# Reading a nanobody interface on an aminoacyl-tRNA hydrolase

The surface our binder covers is an exposed strand edge flanked by helices and loops. It belongs to an aminoacyl-tRNA hydrolase from the Terrabacteria group, and the binder is a nanobody of 125 residues. Every structure and outcome here is a model's prediction, plausible but unverified by experiment.

Target sequence: MYAYVLVRTDISLAQQIVQVGHACLEAGRWFVWPDTPCNLVVLSVANVSDLQAAIERIQLAEVRIALFYEPDHQLGLTAACTEPISGAFRRLFRRFPLWNTDGASSARGPPHPVFS

Starting nanobody: EVQLLESGGGLVQPGGSLRLSCAASGRASSSLLMGWFRQAPGKGREFVATIVSSRSTTYYGDSVKGRFTISRDNSKNTAYLQMNSLRAEDTAVYYCAAALAITQVVSDSIFYTYWGQGTQVTVSS

The two are predicted to dock like this:
Amino acid sequence: MYAYVLVRTDISLAQQIVQVGHACLEAGRWFVWPDTPCNLVVLSVANVSDLQAAIERIQLAEVRIALFYEPDHQLGLTAACTEPISGAFRRLFRRFPLWNTDGASSARGPPHPVFS
Amino acid sequence: EVQLLESGGGLVQPGGSLRLSCAASGRASSSLLMGWFRQAPGKGREFVATIVSSRSTTYYGDSVKGRFTISRDNSKNTAYLQMNSLRAEDTAVYYCAAALAITQVVSDSIFYTYWGQGTQVTVSS
């Protein structure tokens, strides 16, 4: 089982971490969670418009999703976390980049030119 | 294609009661949120009530709290709004709304994906 988090990256890194946490807490409140650990995947979206479009697409695929609306600092809709899903439903999420701190440059493979 | 079908509107005297129904079909039948908004002539859309199917948690607009009760029959994918102690200011078109998404801001209409065509409620002497 996999739960997918989408978080806006047009907010500070500290806010991104907090907003992911909020979305997960909302998902934990509303969805039935498996007894075994559920895999959590954190994905990036560029801004609120892209997040809204993703949420609409996810709902059209009949996947339920918990949203977090941040009232502080007028941030608005910042993150969302799906119900636990498996199988073919997971393909919907391949279009989103994994969240990371290194910015837009594509990750190189594990290059170790000195000792590899 | 109709995803939400409202019924039960009509004319009622002040202090009277009315029950609205909203049946979900197709993609809307999987909705986590089902509820109502209303719009009086020349006014904006006002949140009335919503229910969360997974927990039977209910939310009400301040103007209807204590007078209206929302419920849901999950076997029929149908929500009900029991409206008691009706007042002239309750006169509006009532729109059923639904979503597979849930927020802590359930009163904002932007978060609802499916909408009914509306049913008229008129409270008049």

Numbering is sequential along each chain, with no antibody scheme applied. The target's strand runs from I65 to Y69, just after a loop carrying E62 and R64. The nanobody's CDR3 lies along it, with L100 and I102 forming backbone hydrogen bonds to the strand. Target Q59 and L60 sit in a helix to one side. Elsewhere, CDR2 meets the helical R29 and W30, while CDR1 reaches F31, E62 and R64.

Each design adds mutations to the running best, which begins as the starting nanobody.

## T103V

Assessed in the model, T103V outperforms the running best. Both threonine and valine at this CDR3 position rest against target L67. Valine keeps the branched shape but trades a hydroxyl for a methyl, which probably suits a leucine neighbor better.

The rest of the interface shifts too. Binder L32 gains contact with target R64, and binder T113 packs against Q59. Meanwhile, binder S30 and Q104 lose hydrogen bonds, and binder R55 approaches the like-charged target R29. T103V is carried forward.

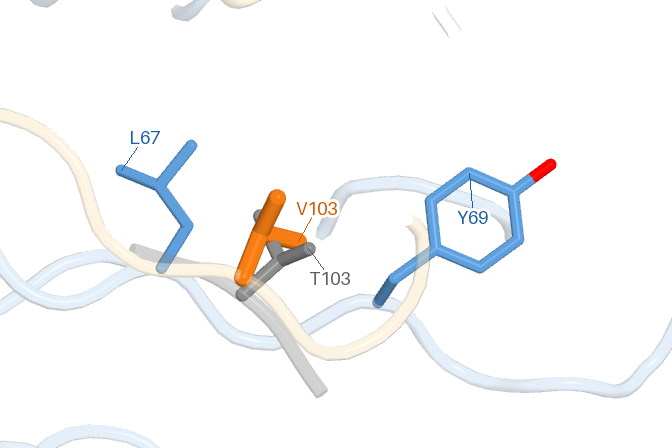
T103V near target L67 and Y69, with the old side chain in gray, the new one in orange and target residues in blue. Dashes in these pictures mark polar contacts in a single prediction; the discussion ignores those that don't recur across predictions.

## R27W and L100E

In this model, R27W with L100E appears to leave the binder far worse at binding. Before mutation, R27 in CDR1 lies against target E62, and L100 in CDR3 contacts Q59, E62 and R64. The variant has no reliable placement on the target. Removing a positive charge near E62 and adding a negative one could both hurt, but we cannot separate their effects.

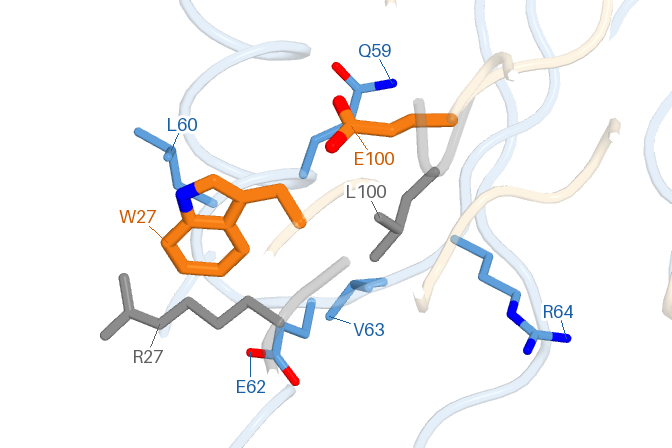
R27W and L100E, with target Q59, L60, E62, V63 and R64.

## L32Q

If L32Q is tested, it should come out far behind the running best. This CDR1 leucine sits against target F31 and R64, and with glutamine the model cannot settle on a complex. A polar amide is presumably a poor substitute for a compact hydrocarbon beside the phenylalanine ring.

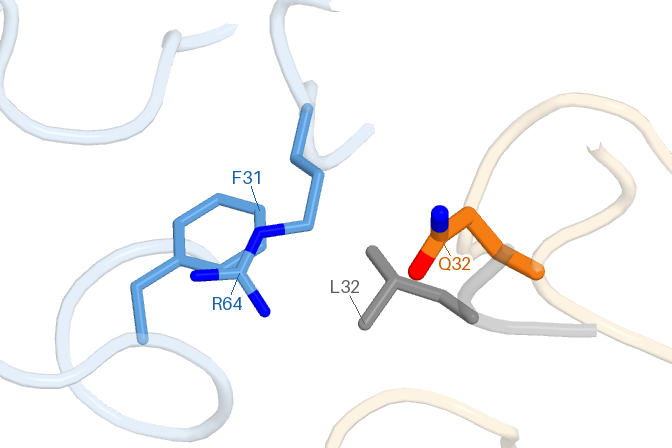
L32Q beside target F31 and R64.

## L100S and T113Q

The L100S and T113Q substitutions together are predicted to reduce affinity sharply. Both CDR3 residues originally meet target Q59, with T113 hydrogen bonding to it and also touching L60. No dependable bound arrangement remains. Serine offers much less packing surface than leucine, and glutamine is longer than threonine, so either might disturb the fit around this helix.

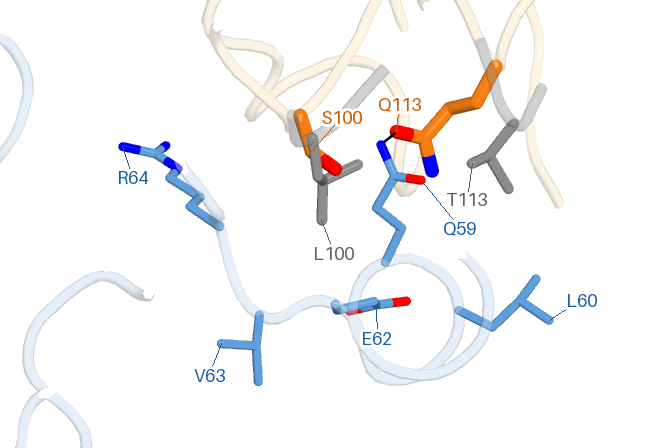
L100S and T113Q, with target Q59, L60, E62, V63 and R64.

## S54V and A101G

It seems from the model that S54V with A101G is strongly unfavorable to binding. S54 in CDR2 only grazes target W30, whereas A101 in CDR3 fits against Q59 and L67 and hydrogen bonds to Q59 through its backbone. The variant cannot be placed with confidence. Glycine would remove the methyl and loosen the loop, a plausible cause, although the valine may contribute.

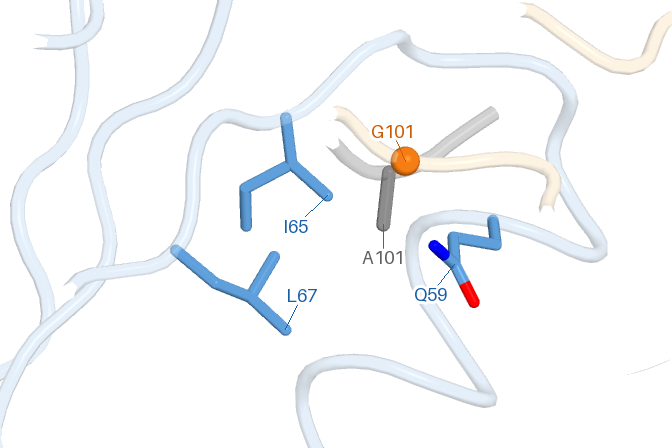
A101G with target Q59, I65 and L67.

## S54N

Predicted affinity for the S54N variant stays about the same. Where serine brushes target W30, asparagine forms a hydrogen bond to its backbone, and binder R55 no longer sits close to target R29. Both changes sound helpful, but an exposed hydrogen bond may merely replace one with water. The running best keeps S54.

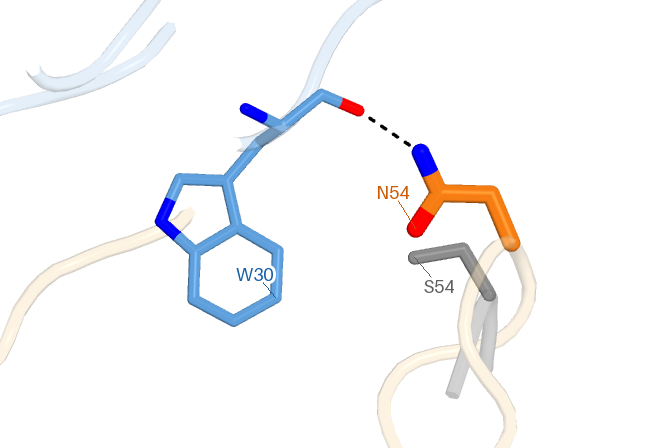
S54N next to target W30.

## L100D

Assessed computationally, L100D falls far short of the running best. Leucine packs among target Q59, E62 and R64 while its backbone pairs with I65, and aspartate yields no credible complex. This single mutation shows that position 100 is sensitive in its own right. A short, charged side chain probably sacrifices packing and may be repelled by E62, despite the nearby R64.

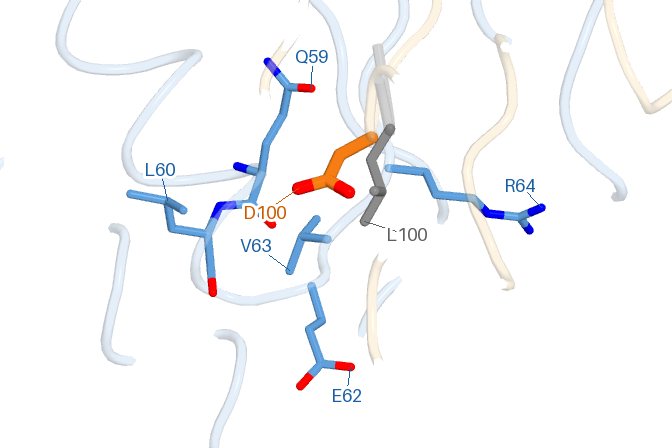
L100D laid onto the earlier design's pose, with target Q59, L60, E62, V63 and R64.

## L32Y and A99Y

In this model, L32Y with A99Y appears to make binding much worse. Binder L32 rests on target F31 and R64, while A99 in CDR3 has only glancing contact with Q59. With both tyrosines, the binding geometry becomes uncertain. Crowding by the large rings is a reasonable guess, though we cannot say at which site.

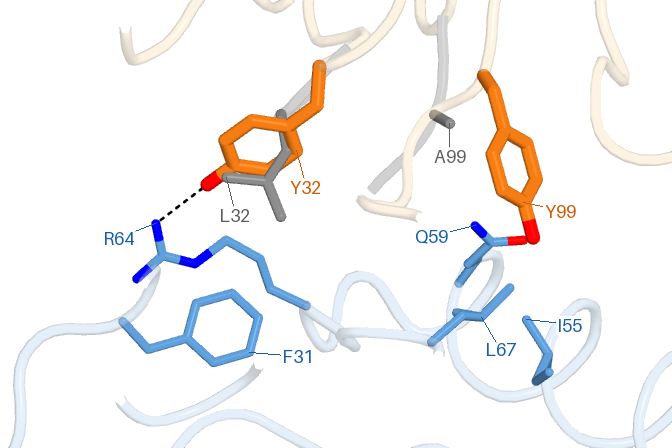
L32Y and A99Y, with target F31, I55, Q59, R64 and L67.

## L100Y

If L100Y is tested, we expect it to come out behind the running best. Tyrosine retains the leucine's packing partners and its backbone hydrogen bonds to target Q59 and I65, and it also reaches V63. Binder S30 regains its hydrogen bond to target R64, and binder R55 moves away from R29. These contacts do not explain the decline, a reminder that touching more residues need not mean fitting better.

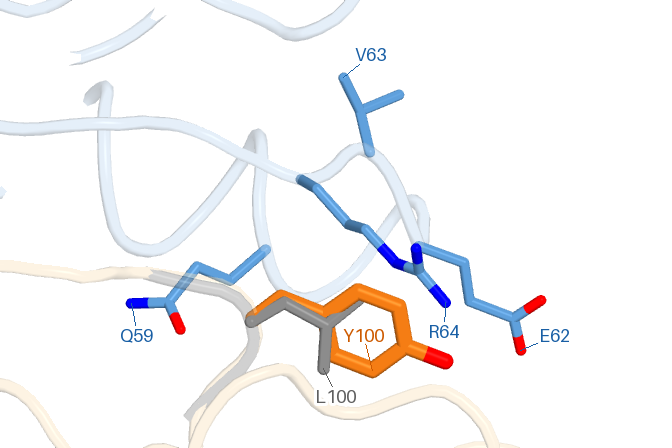
L100Y among target Q59, E62, V63 and R64.

## S30K and F111Y

The S30K and F111Y substitutions together are predicted to enhance affinity. In CDR1, serine scarcely reaches target R64, while the longer lysine hydrogen bonds to the backbone of E62 and brings positive charge near that acidic residue. In CDR3, tyrosine preserves the phenylalanine's packing on target L67 and L77, and its backbone now hydrogen bonds to Q59. Binder I110 also gains contact with target Q52.

Neither mutation can take the credit alone. Both are carried forward.

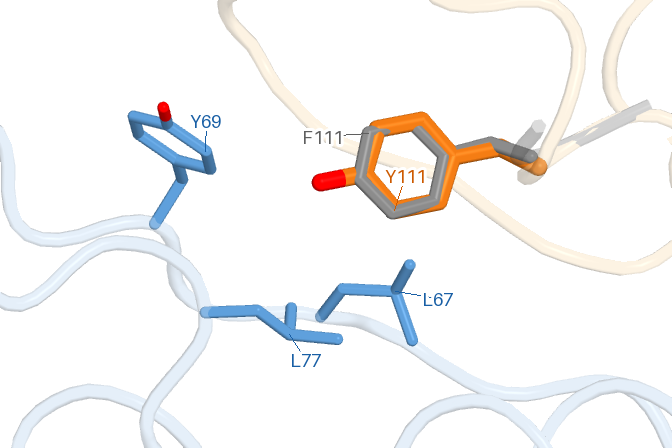
F111Y with target L67, Y69 and L77.

## L32I and L100Y

It seems that L32I with L100Y, placed in the running best, is inconsequential for predicted binding. Isoleucine keeps contact with target F31 but loses R64, and tyrosine again adds V63. Binder T57 picks up target W30, while binder K30 and T113 lose hydrogen bonds and I110 leaves Q52.

L100Y alone was a setback earlier, so isoleucine might compensate, but the background has also changed. Neither mutation is kept.

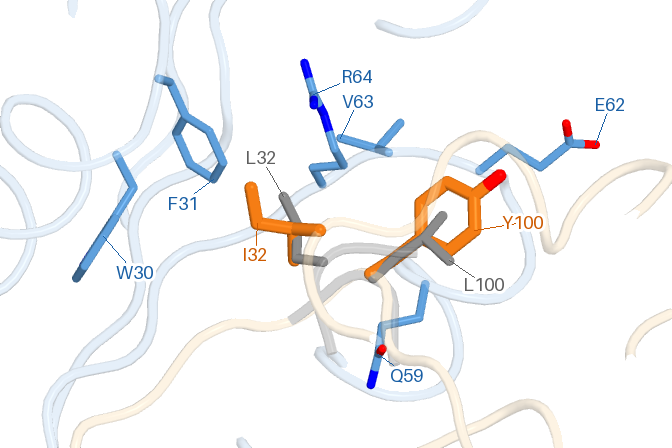
L32I and L100Y, with target W30, F31, Q59, E62, V63 and R64.

## L100M and I102F

Predicted affinity for the L100M and I102F variant goes down. Methionine preserves the leucine's contacts and adds target V63. In CDR3, I102 packs on target W30 and A66, and phenylalanine keeps W30 but loses A66, although the backbone pairing with I65 and L67 survives. Binder K30 exchanges its hydrogen bond for a salt bridge with E62, A101 gains target I65, and I110 loses Q52.

A flat ring may fit between W30 and A66 less well than branched isoleucine, but methionine could share responsibility.

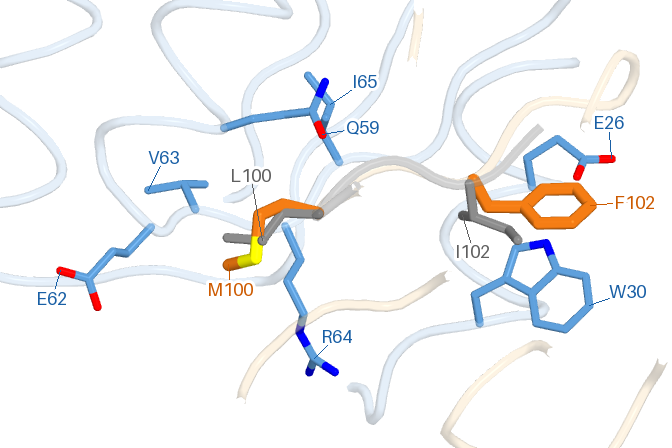
L100M and I102F, with target E26, W30, Q59, E62, V63, R64 and I65.

## L100P

Assessed by prediction, L100P greatly underperforms the running best. The leucine's backbone hydrogen bonds to target Q59 and I65, and with proline no trustworthy complex emerges. Proline lacks an amide hydrogen and restricts backbone shape, so it probably disrupts strand pairing as well as side-chain packing.

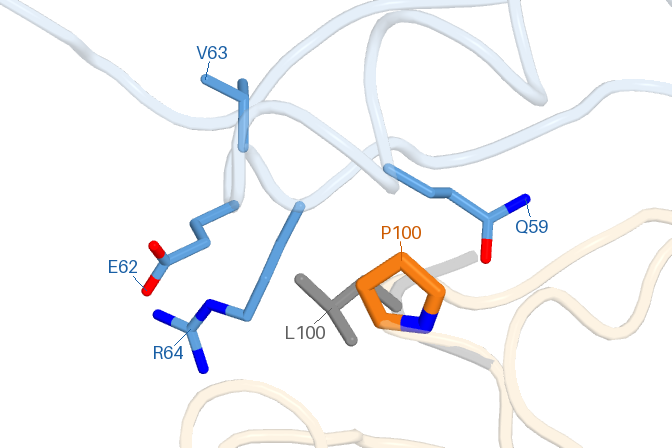
L100P laid onto the earlier design's pose, with target Q59, E62, V63 and R64.

## L100H and I102Y

In this model, L100H with I102Y appears to leave the binder far worse at binding. Histidine keeps the leucine's contacts and adds a hydrogen bond to the backbone of target Q59. Tyrosine, like phenylalanine before it, retains W30 and the strand pairing but loses A66. Binder S54 and T57 gain contacts with W30, whereas Y111 loses its hydrogen bond to Q59 and its packing on L77, and I110 loses Q52.

The two rings may unsettle the far end of CDR3, though we cannot tell which matters more.

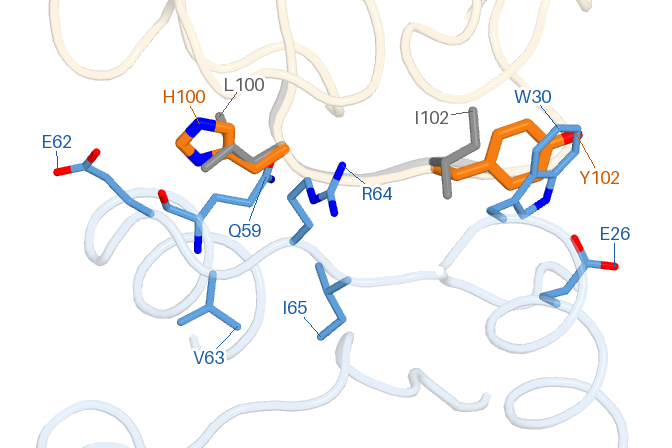
L100H and I102Y, with target E26, W30, Q59, E62, V63, R64 and I65.

## A101E

If A101E is tested, it should come out far behind the running best. This CDR3 alanine nestles against target Q59 and L67, with a backbone hydrogen bond to Q59. With glutamate, the model finds no convincing way to seat the binder. A space that suits a methyl group probably cannot accommodate a longer, charged side chain, especially beside the nonpolar L67.

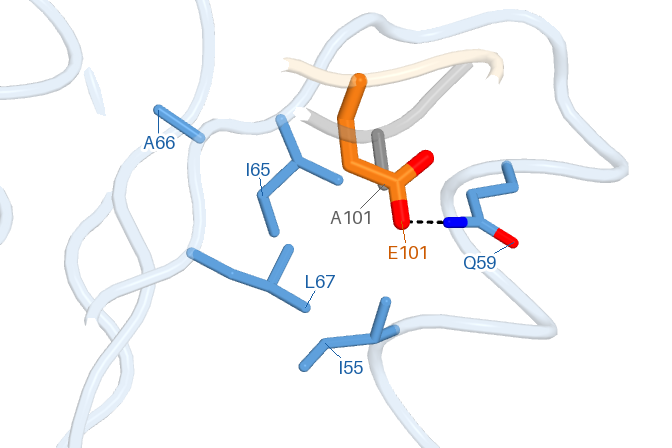
A101E with target I55, Q59, I65, A66 and L67.

## T113V

The T113V substitution is predicted to enhance affinity for the target. This CDR3 threonine hydrogen bonds to target Q59 and packs on Q59 and L60. Valine gives up the hydrogen bond, keeps the packing and extends it to E56. Binder Y114 also loses a hydrogen bond to the backbone of Q59.

Nonpolar contact along the helix, which can include the carbon portions of glutamate and glutamine, apparently outweighs those losses. T113V is carried forward.

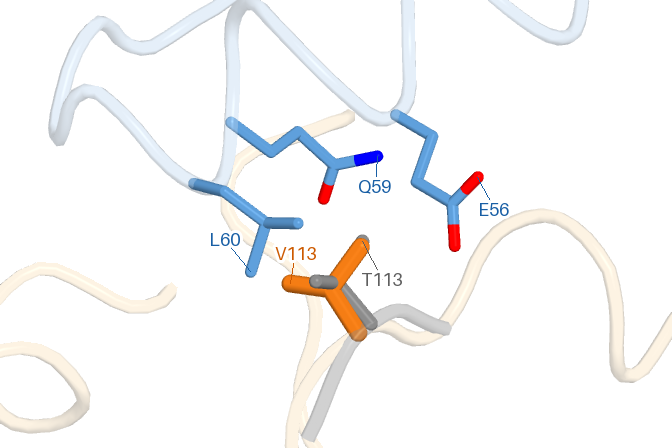
T113V beside target E56, Q59 and L60.

## R55D

It seems that R55D makes little difference to modelled binding. Arginine in CDR2 lies on target W30 and hydrogen bonds to the backbone of R29. Aspartate keeps the W30 contact, loses the hydrogen bond and forms no salt bridge with R29. Tolerance of a charge reversal suggests that charge matters little here. R55 stays.

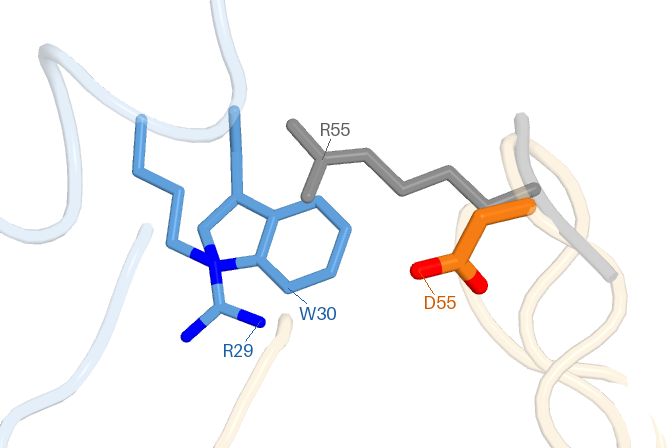
R55D beside target R29 and W30.

## S54G

Predicted affinity for the S54G variant stays about the same. Serine's faint contact with target W30 gives way to no consistent contact at all. Together with S54N, this suggests that the serine side chain contributes little. The running best is unchanged.

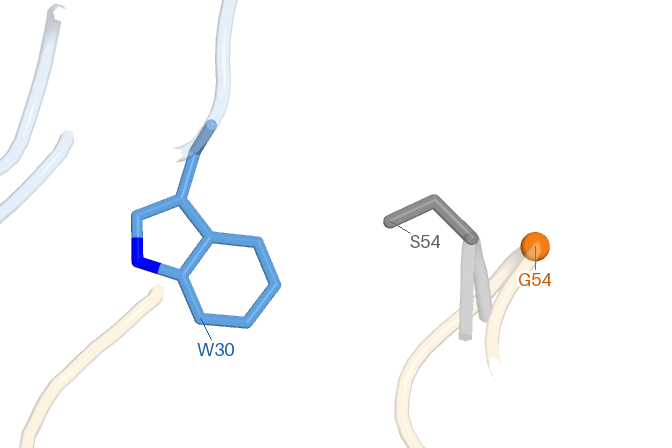
S54G near target W30.

## The resulting nanobody

The overall best design carries S30K, T103V, F111Y and T113V. It is predicted to bind far better than the starting nanobody, and the model is confident in its interface.

Final sequence: EVQLLESGGGLVQPGGSLRLSCAASGRASKSLLMGWFRQAPGKGREFVATIVSSRSTTYYGDSVKGRFTISRDNSKNTAYLQMNSLRAEDTAVYYCAAALAIVQVVSDSIYYVYWGQGTQVTVSS

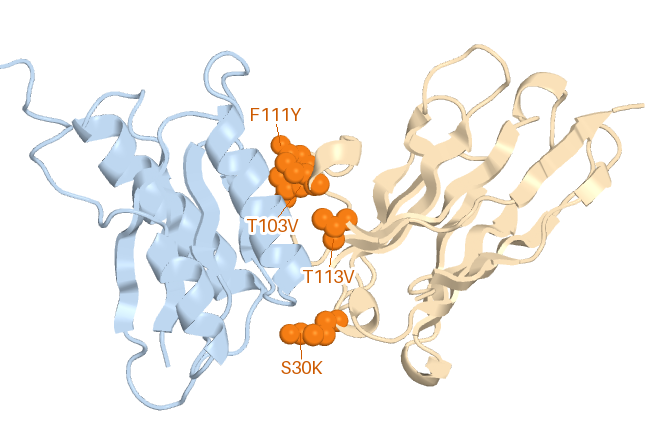
The whole final complex, with the target in pale blue, the binder in pale orange and side chains that differ from the start as orange spheres.

## What this target wants from a binder

The predictions favor a CDR3 that pairs with the target's strand at I65 and L67 and packs closely against the Q59 helix. Binder positions 100 to 102 form its center. Leucine is preferred at 100, where aspartate and proline fare very badly and tyrosine is tolerated only in one combination. Alanine at 101 appears to suit the space by Q59 and L67, where glutamate does not. Isoleucine at 102 bridges W30 and A66, and both designs with a ring there lose ground, albeit with other mutations present.

Around this center, the model favors valine over threonine at binder positions 103 and 113, facing L67 and the helix respectively. Position 32 appears to need an aliphatic side chain against F31. Lysine at 30, near E62, and tyrosine at 111, on L67 and L77, are favored as a pair, while positions 54 and 55 allow some latitude. The predictions argue against acidic residues in the center, glutamine at 32, and trading well-fitted nonpolar packing for bulk or an extra hydrogen bond.